# A Minibinder for an Outer Membrane Beta-Barrel Protein from Helicobacter

The target is an outer membrane beta-barrel protein from Helicobacter; the sequence may be one domain of it.

Target sequence: MLAAALFVGFAGSSAQALPLLGLEAGGIVGLNVGEHIRDININFNKSDLAYASYLSYGAYARLWIKTPLRIAPFIKWEDVATKGIAAEERFNNVQYGGVVGIPLLGIITPYIGGSYSTFTRQYENTWAFNYGVHITFPIVPIAFGIDGSFQRPKTEGHKVDLHRIGVTLALQF

Starting binder sequence: DPLTPEQIEILLRIVRRAKDFVKSKLRDAQEENKEDGSDEVKSVITFLSILLASLDTIEAILEAMQ

A model of the two together, with the target as the first chain:
């Protein structure tokens, strides 16, 4: 939290001074797609958990380097819900890494990349594959997007598929 | 380079098709919720509703740029 706040503050000052940079900071809401789909037969089973218990949410910052091939180091924090082997659990996941994207039509940038992924609770640190689409507009400092990550952290000697897809809303300067 | 009217039209077509797809999946989830209203299904409904709201906003911005 403190490190992410300092990164956003420092990068924001730098982005304003250098037109080749764009600082993006925003929020994300998403789902664990792999966990929800893999074990679901056609009948969804009831859960004792509150309705938002399967939603993941968080905050992130990215610093876009506006070369012809867009490059952006990023940090993303999420409070993640997943259905474990026997029960749902929530944990925090922090990813830090980078993405590379190709701007299309001036406002759409599909991207891929990777990150080092850290967890609270019993999951071991791992590498994640990151992907998404970043959408900005020339007339407003608002960015939208779809941001996904796929990773297979170990817990108790077993790899677990964590595939999240989220919707992002951010300010970009 | 500002977007041309043709480029804005292409983007609007893409957004509108994405909205139709999300609306279709939202209807499917709402039907599932009637039969089995699990928290998982409700979470999918919430997620799709947020996504649809975002697409509506993107569409409005593009229309304002025309």
């Amino acid at each position: 939290m403190l490190a992410a706040a300092l990164f956003v503050g420092f990068a924001g000052s730098s982005a304003q001074a250098l037109p080749l940079l764009g600082l993006e900071a925003g929020g994300i809401v998403g789902l664990n797609v792999g966990e929800h789909i893999r074990d679901i037969n056609i009948n969804f089973n009831k859960s004792d958990l509150a309705y938002a218990s399967y939603l993941s949410y968080g905050a992130y910052a990215r610093l876009w380097i506006k070369t012809p091939l867009r490059i952006a180091p990023f940090i993303k924090w999420e409070d993640v819900a997943t259905k474990g082997i026997a029960a749902e659990e929530r944990f925090n996941n922090v990813q830090y890494g980078g993405v590379v994207g190709i701007p299309l039509l001036g406002i759409i940038t599909p991207y891929i990349g990777g990150s080092y992924s850290t967890f609270t609770r019993q999951y071991e640190n791992t590498w994640a594959f990151n992907y998404g689409v970043h959408i900005t507009f020339p007339i407003v400092p608002i960015a939208f997007g779809i941001d996904g990550s796929f990773q297979r952290p170990k817990t108790e000697g077993h790899k677990v598929d964590l595939h999240r897809i989220g919707v992002t809303l951010a300010l970009q300067f | 380079d500002p977007l041309t009217p043709e480029q804005i039209e292409i983007l609007l077509r893409i957004v509108r098709r994405a909205k139709d797809f999300v609306k279709s999946k939202l209807r499917d989830a709402q039907e599932e919720n009637k039969e089995d209203g699990s928290d998982e299904v409700k979470s999918v409904i919430t997620f799709l509703s947020i996504l649809l709201a975002s697409l509506d906003t993107i569409e409005a911005i593009l229309e304002a740029m025309q």

Every structure and every binding outcome below was computed by a structure prediction model; none was measured in an assay.

## 1. p.Phe47Leu

The predicted effect of the replacement p.Phe47Leu on binding was strongly negative, so the starting design remained the template. Phe47 sits on the binder's second helix, where its ring lay against the target's Val29, Gly30, Leu31, Ile165, Gly166 and Val167. With leucine, the model no longer placed the binder with confidence, so no new contacts can be read. Leucine is also nonpolar but has no aromatic ring, and losing that flat, broad surface probably mattered.

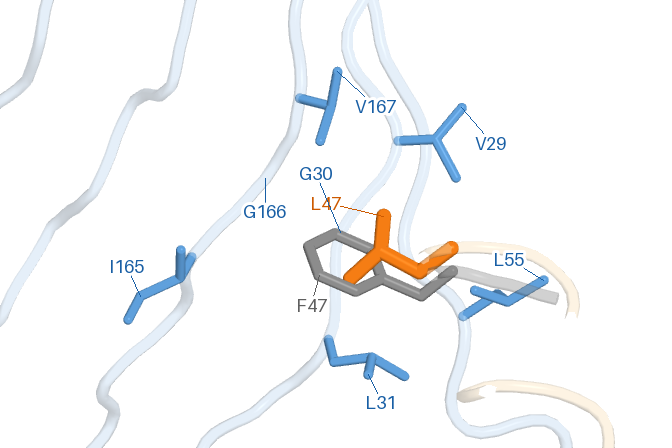
Close-up of p.Phe47Leu, with the old side chain in gray, the new one in orange and the target's Val29, Gly30, Leu31, Leu55, Ile165, Gly166 and Val167 in blue. Here and below, any dashes link polar atoms that lie close in one sampled model; some don't hold up in repeat predictions, and the text doesn't count them.

## 2. p.Pro2Lys

Here is the model's call for p.Pro2Lys: binding was flat, and the template was kept. Residue 2 lies in the loop at the start of the binder. Neither the original proline nor the new lysine held a lasting contact with the target. A positive charge replaced a small nonpolar ring, but at a position facing no target surface it likely had little to act on.

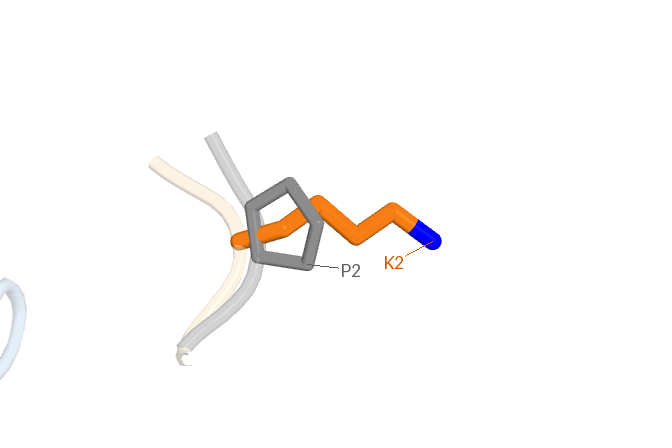
Close-up of p.Pro2Lys, where no target residue is close enough to be drawn.

## 3. p.Leu11Phe and p.Ile61Ala

Predicted effect on affinity of p.Leu11Phe together with p.Ile61Ala: detrimental, by a large margin. The template did not change. Leu11, on the binder's first helix, had rested on the target's Leu105, Ile107 and Ile108. Ile61, near the end of the second helix, had covered the target's Phe137, Ile139 and Phe144. The variant gave no trustworthy placement for either new side chain. One replacement added bulk and the other removed it; either change in size could have hurt, and this trial cannot separate them.

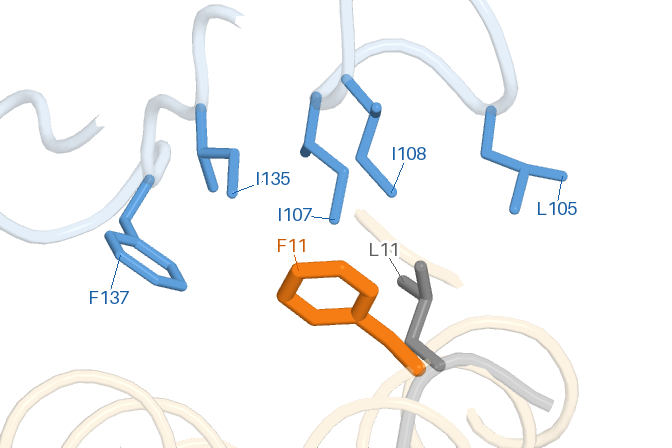
Close-up of p.Leu11Phe with the target's Leu105, Ile107, Ile108, Ile135 and Phe137.

## 4. p.Leu11Tyr and p.Glu32Asp

One would expect the variant with p.Leu11Tyr and p.Glu32Asp, compared with the template, to bind the target much more weakly. It was set aside. On the first helix, Tyr11 kept Leu11's contacts with the target's Leu105, Ile107 and Ile108, and its side chain added a hydrogen bond to the backbone of Leu105. Residue 32, at the far end of that helix, had no lasting target contact before or after. The whole binder shifted in its predicted pose. Tyrosine is larger than leucine, and its bulk may have forced that shift, although the listed contacts alone would not have foretold so large a loss.

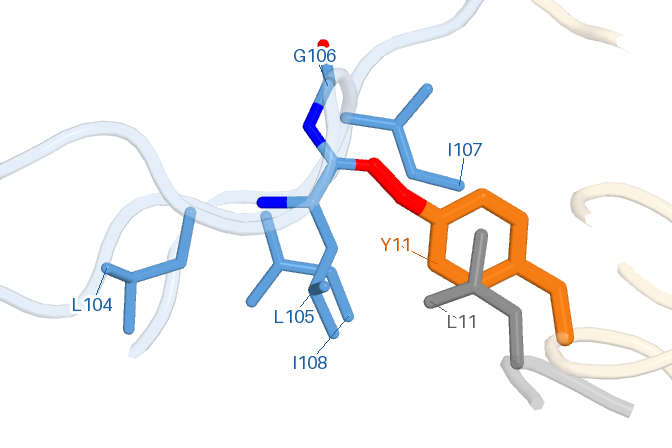
Close-up of p.Leu11Tyr with the target's Leu104, Leu105, Gly106, Ile107 and Ile108.

## 5. p.Glu9Ala and p.Leu11Asn

The predicted effect of p.Glu9Ala combined with p.Leu11Asn on binding was positive, a plain gain, and this pair became the new template. Both residues are on the first helix. Residue 9 had no lasting target contact in either form. Asn11 gave up Leu11's packing against the target's Leu105 and Ile108 but stayed against Ile107, and its side chain formed a hydrogen bond to the backbone of Leu105. Nearby, the binder's Leu3 gained contact with the target's Gly106, and its Ile10 with Leu105. A compact polar side chain may suit this spot, though the share owed to each replacement is unknown.

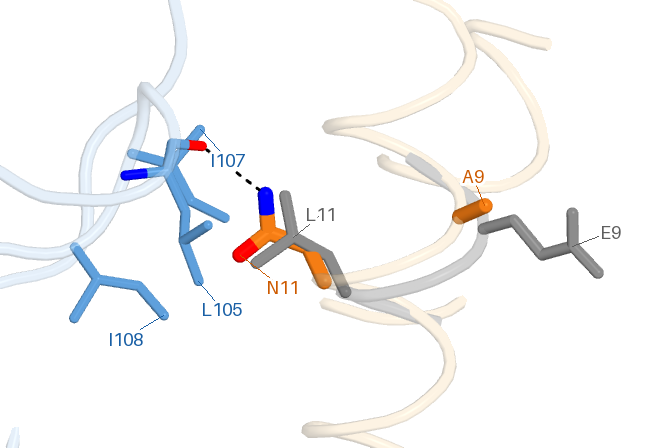
Close-up of p.Leu11Asn and p.Glu9Ala with the target's Leu105, Ile107 and Ile108.

## 6. p.Ser43Leu

Here is the model's call for p.Ser43Leu: binding was sharply down, and the template from trial 5 stood. Ser43 lies on the second helix, where it touched the target's Tyr54 and Leu55. The leucine variant had no reliably predicted position. Leucine is bulkier than serine and lacks its hydroxyl group; a small polar residue probably fits better beside this loop of the target.

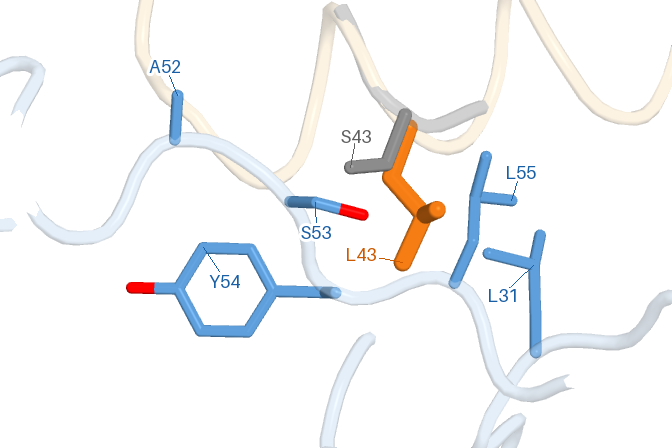
Close-up of p.Ser43Leu, laid onto the earlier design's pose, with the target's Leu31, Ala52, Ser53, Tyr54 and Leu55.

## 7. p.Phe47Ile

Predicted effect on affinity, p.Phe47Ile: detrimental, and again large. The template was retained. In it, the binder's Phe47 pressed against the target's Gly30, Leu31, Ile165, Gly166 and Val167. Isoleucine left the model unsure where the binder should sit. As with leucine in trial 1, the new side chain was greasy but not aromatic, which suggests that hydrophobicity alone does not replace the ring.

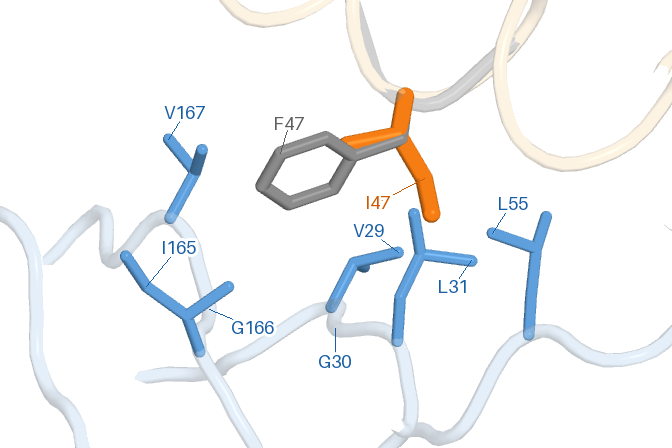
Close-up of p.Phe47Ile, laid onto the earlier design's pose, with the target's Val29, Gly30, Leu31, Leu55, Ile165, Gly166 and Val167.

## 8. p.Ile14Asn and p.Ile58Leu

One would expect the variant with p.Ile14Asn and p.Ile58Leu, compared with the template, to bind the target far more weakly. It was not carried forward. Ile14, on the first helix, made only marginal contact with the target's Leu105. Ile58, on the second, was set against the target's Ile135, Phe137 and Phe144. Neither new side chain had a dependable modelled position. Asparagine brought polarity to a nonpolar position, while leucine changed only the shape of a nonpolar one; the trial does not show which did the damage.

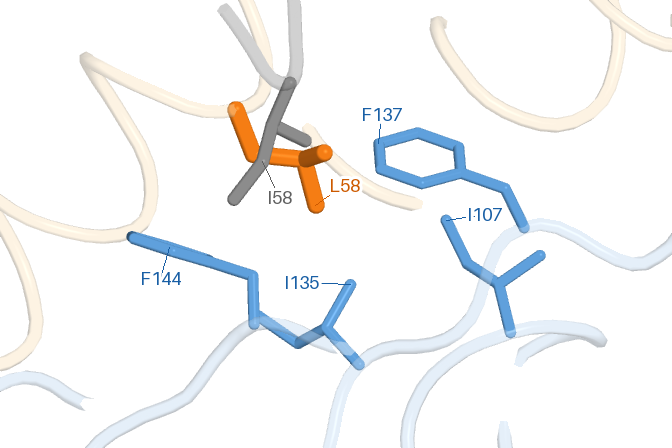
Close-up of p.Ile58Leu with the target's Ile107, Ile135, Phe137 and Phe144.

## 9. p.Ser54Glu

The predicted effect of p.Ser54Glu on binding was positive, a plain improvement, and the replacement joined the template. Ser54, on the second helix, had touched only the target's Phe144. Glu54 kept that contact and added Val167. The pose moved somewhat, and the binder's Leu51 came to rest on the target's Ile146. The longer side chain's extra reach may explain the gain; what its negative charge contributed is not clear from these contacts.

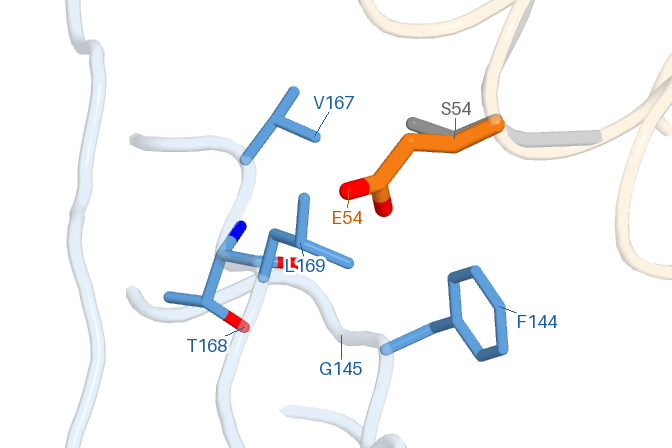
Close-up of p.Ser54Glu with the target's Phe144, Gly145, Val167, Thr168 and Leu169.

## 10. p.Leu3Val

Here is the model's call for p.Leu3Val: binding was down by a wide margin, leaving the template from trial 9 in place. Leu3 belongs to the binder's opening loop and covered the target's Gly106 and Ile107. With valine, the predicted placement lost its certainty. Valine is nonpolar too, but shorter, so it may not fill the same space. The contacts do not explain why so small a trim should cost so much.

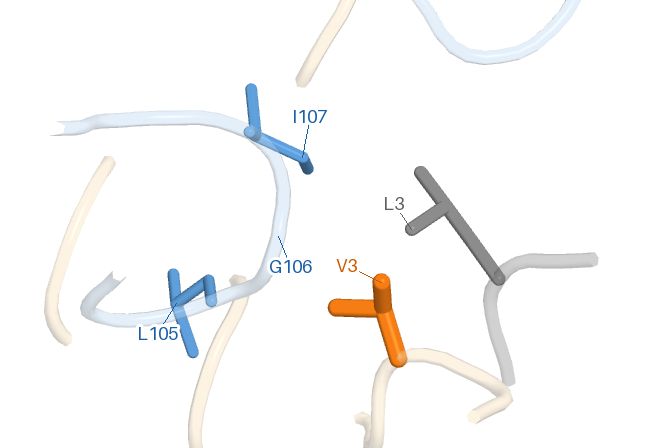
Close-up of p.Leu3Val with the target's Leu105, Gly106 and Ile107.

## 11. p.Asp1Glu and p.Phe47Gln

Predicted effect on affinity of p.Asp1Glu with p.Phe47Gln: detrimental, and severely so. The template was unchanged. Asp1, the first residue of the binder, only brushed the target's Pro138, and glutamate keeps its negative charge. Phe47 sat against the target's Gly30, Leu31, Ile165, Gly166 and Val167. No credible pose came back for the pair. Glutamine puts a polar group where an aromatic ring had met a largely nonpolar surface, a likely source of trouble, though the two replacements were not tested apart here.

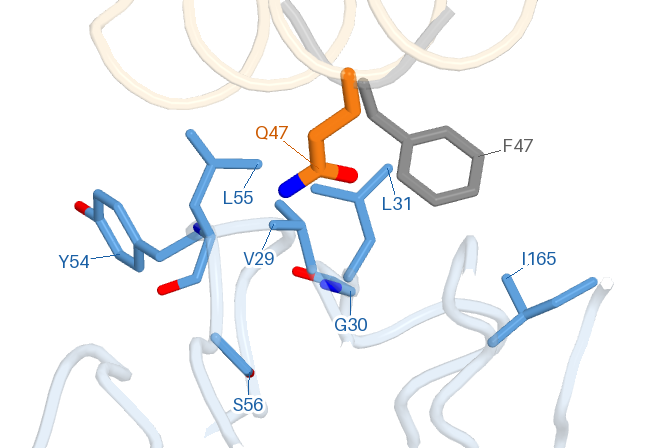
Close-up of p.Phe47Gln, laid onto the earlier design's pose, with the target's Val29, Gly30, Leu31, Tyr54, Leu55, Ser56 and Ile165.

## 12. p.Ile14Leu

One would expect the p.Ile14Leu variant, compared with the template, to bind the target just as tightly. The template kept its isoleucine. On the first helix, Ile14 had grazed the target's Leu105; Leu14 grazed Leu105 and Ile108. The two side chains are equally nonpolar and alike in size, and with such light contact at stake, little difference would be anticipated.

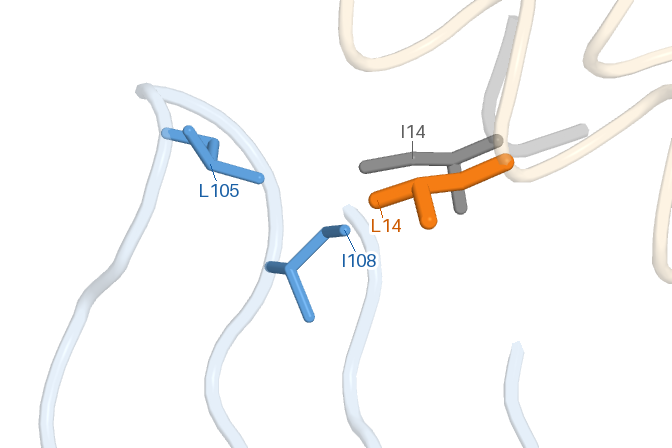
Close-up of p.Ile14Leu with the target's Leu105 and Ile108.

## 13. p.Phe47Ala

The predicted effect of p.Phe47Ala on binding was strongly negative, and the template held. The phenylalanine on the second helix had been in contact with the target's Gly30, Leu31, Ile165, Gly166 and Val167. Alanine retains only a methyl group, and the model could not position the variant convincingly. Removing nearly the whole side chain, ring included, probably left this part of the target uncovered.

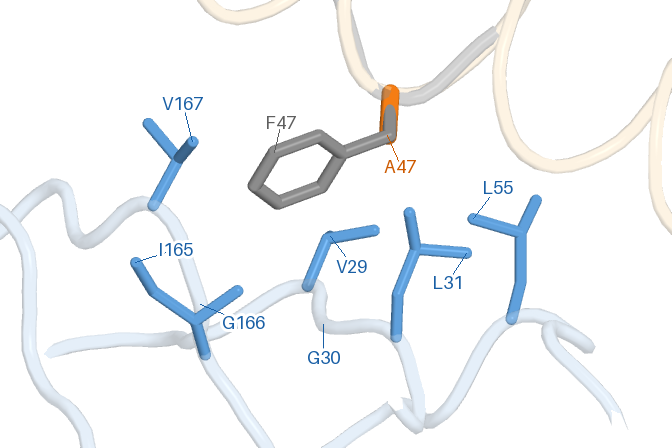
Close-up of p.Phe47Ala, laid onto the earlier design's pose, with the target's Val29, Gly30, Leu31, Leu55, Ile165, Gly166 and Val167.

## 14. p.Asn11Asp and p.Phe47Thr

Here is the model's call for p.Asn11Asp plus p.Phe47Thr: binding was far down, and neither replacement was kept. Asn11's side chain had been hydrogen-bonded to the backbone of the target's Leu105 while also touching Ile107. Phe47 had its usual partners, the target's Gly30, Leu31, Ile165, Gly166 and Val167. Neither new residue could be placed with assurance. Threonine is small and partly polar with no ring, a plausible cause of loss; whether aspartate's negative charge also hurt cannot be told from this pair.

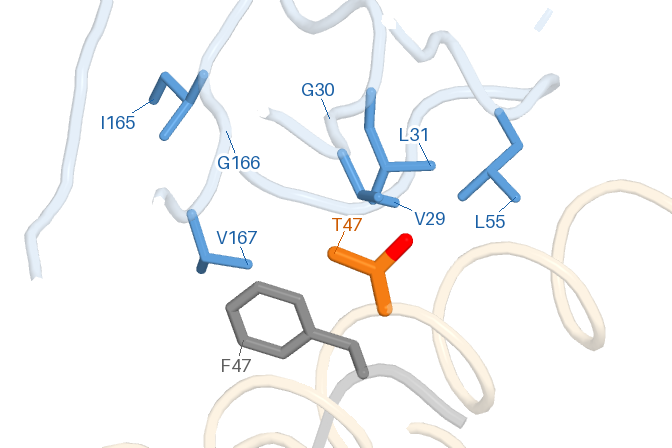
Close-up of p.Phe47Thr with the target's Val29, Gly30, Leu31, Leu55, Ile165, Gly166 and Val167.

## 15. p.Val44Ile

Predicted effect on affinity, p.Val44Ile: none expected. The template kept valine. Val44, on the second helix, had lain against the target's Leu31, and Ile44 met the same residue only lightly. Meanwhile the binder's Phe47 picked up contact with the target's Val29. Both side chains are nonpolar and differ by a single carbon, so a small loss and a small gain may have balanced.

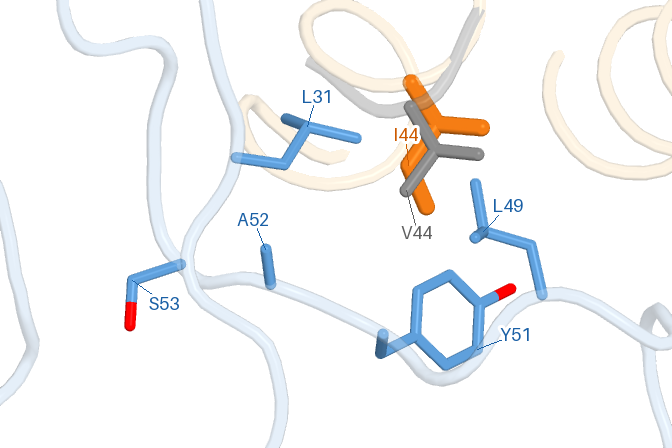
Close-up of p.Val44Ile with the target's Leu31, Leu49, Tyr51, Ala52 and Ser53.

## 16. p.Phe47Thr and p.Ile50Lys

One would expect the variant with p.Phe47Thr and p.Ile50Lys, compared with the template, to bind the target much more weakly. It was dropped. Both residues are on the second helix: Phe47 against the target's Gly30, Leu31, Ile165, Gly166 and Val167, and Ile50 against Val29. The prediction gave no firm position for their substitutes. Threonine removed the ring and lysine set a positive charge near a nonpolar residue; both are plausible liabilities, and their effects remain entangled.

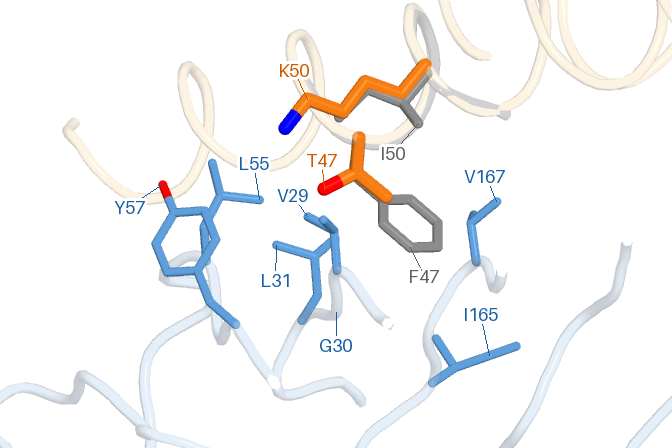
Close-up of p.Phe47Thr and p.Ile50Lys, laid onto the earlier design's pose, with the target's Val29, Gly30, Leu31, Leu55, Tyr57, Ile165 and Val167.

## 17. p.Gly37Pro and p.Glu54Phe

The predicted effect of p.Gly37Pro with p.Glu54Phe on binding was strongly negative, so the template persisted. Residue 37 is in the loop between the helices and had no lasting target contact in either form. Phe54 kept Glu54's contacts with the target's Phe144 and Val167 and added Thr168 and Leu169, while the binder's Leu51 lost Ile146. More contact at residue 54 thus did not bring stronger predicted binding. Proline is more rigid than glycine and may have strained the loop, but the loss of glutamate's charge is an equally open explanation.

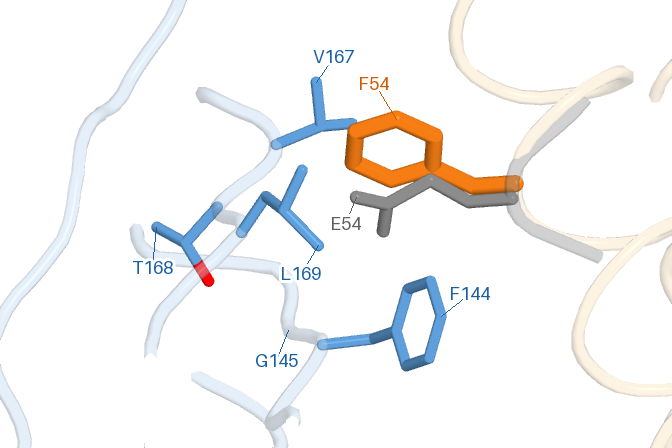
Close-up of p.Glu54Phe with the target's Phe144, Gly145, Val167, Thr168 and Leu169.

## 18. p.Glu54Gln and p.Leu62Pro

Here is the model's call for p.Glu54Gln together with p.Leu62Pro: binding was heavily down, and the template survived intact. Glu54 had touched the target's Phe144 and Val167; Leu62, further along the second helix, had touched Phe137. Neither replacement was confidently located. Glutamine is close to glutamate in size but uncharged, whereas proline tends to disrupt a helix. The proline is a likely culprit, but the pair leaves glutamine's own effect unresolved.

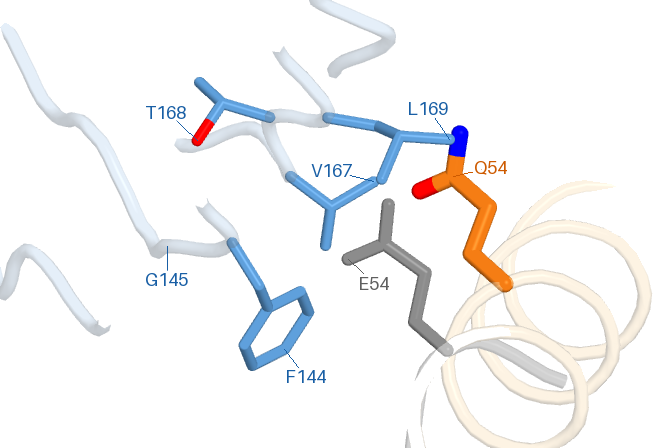
Close-up of p.Glu54Gln with the target's Phe144, Gly145, Val167, Thr168 and Leu169.

## 19. p.Thr57Val

Predicted effect on affinity, p.Thr57Val: beneficial, a plain gain, and the replacement entered the template. Residue 57, on the second helix, touched the target's Phe144 both as threonine and as valine. In addition, the side chain of the binder's Glu54 now formed a hydrogen bond to the backbone of the target's Gly145. Valine is about the size of threonine but lacks the hydroxyl, so a less polar surface against the aromatic Phe144 may be the reason.

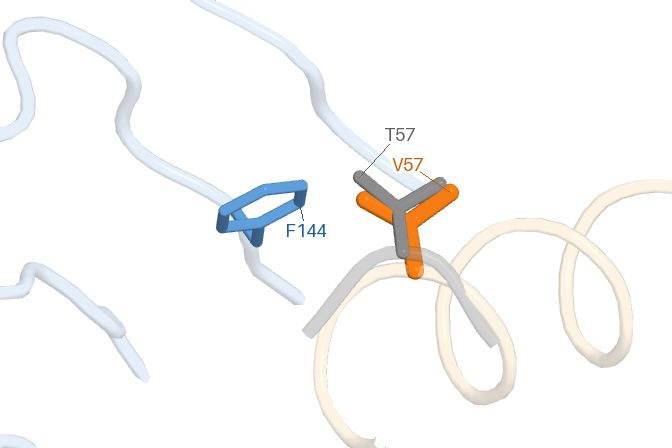
Close-up of p.Thr57Val with the target's Phe144.

## The final design

The overall best design was the one from trial 19, carrying p.Glu9Ala, p.Leu11Asn, p.Ser54Glu and p.Thr57Val. Its predicted binding was far better than that of the starting design, and its interface was modelled with confidence.

Final binder sequence: DPLTPEQIAINLRIVRRAKDFVKSKLRDAQEENKEDGSDEVKSVITFLSILLAELDVIEAILEAMQ

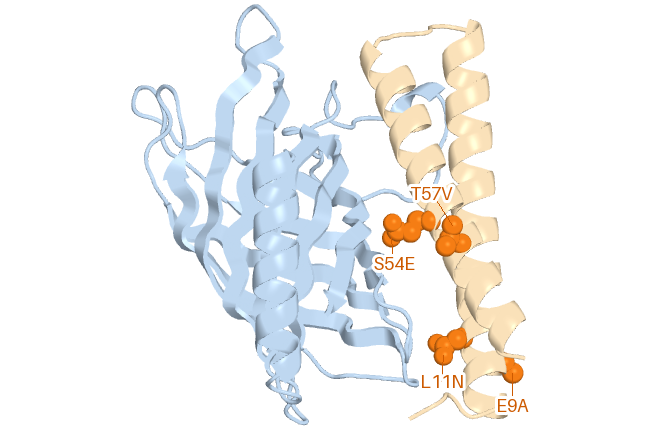
The whole final complex, with the target in pale blue, the binder in pale orange and the side chains that differ from the start as orange spheres.

## What this target wants from a binder

The predictions favor an aromatic anchor at binder position 47, against the target's Gly30, Leu31, Ile165, Gly166 and Val167. Leucine, isoleucine and alanine each failed there alone; glutamine and threonine failed only in company. Keep phenylalanine.

At position 11, near the target's Leu105 and Ile107, they favor a compact polar side chain. Asparagine came with a gain, though alongside p.Glu9Ala. Phenylalanine and tyrosine accompanied losses, each with a partner replacement, so bulk there is suspect rather than condemned. Position 3 wants leucine's full length; valine was too little.

Around the target's Phe144, the predictions favor glutamate at position 54 and a nonpolar valine at 57. Phenylalanine and glutamine at 54 were tried only beside a new proline, so caution is due about both. Position 43, beside the target's Tyr54, favors small, polar serine over leucine.

The nonpolar residues Ile58, Ile61 and Leu62 cover the target's Phe137 and Phe144 and are best left alone, although none was tested singly. Glu40, whose negative charge pairs with the target's Lys83, was never varied; preserving it is sensible but untested. Positions 2, 14 and 44 tolerated the single replacements tried, so they offer freedom but no evident gain. Above all, avoid trading away the ring at 47, and treat prolines in or between the helices as a risk.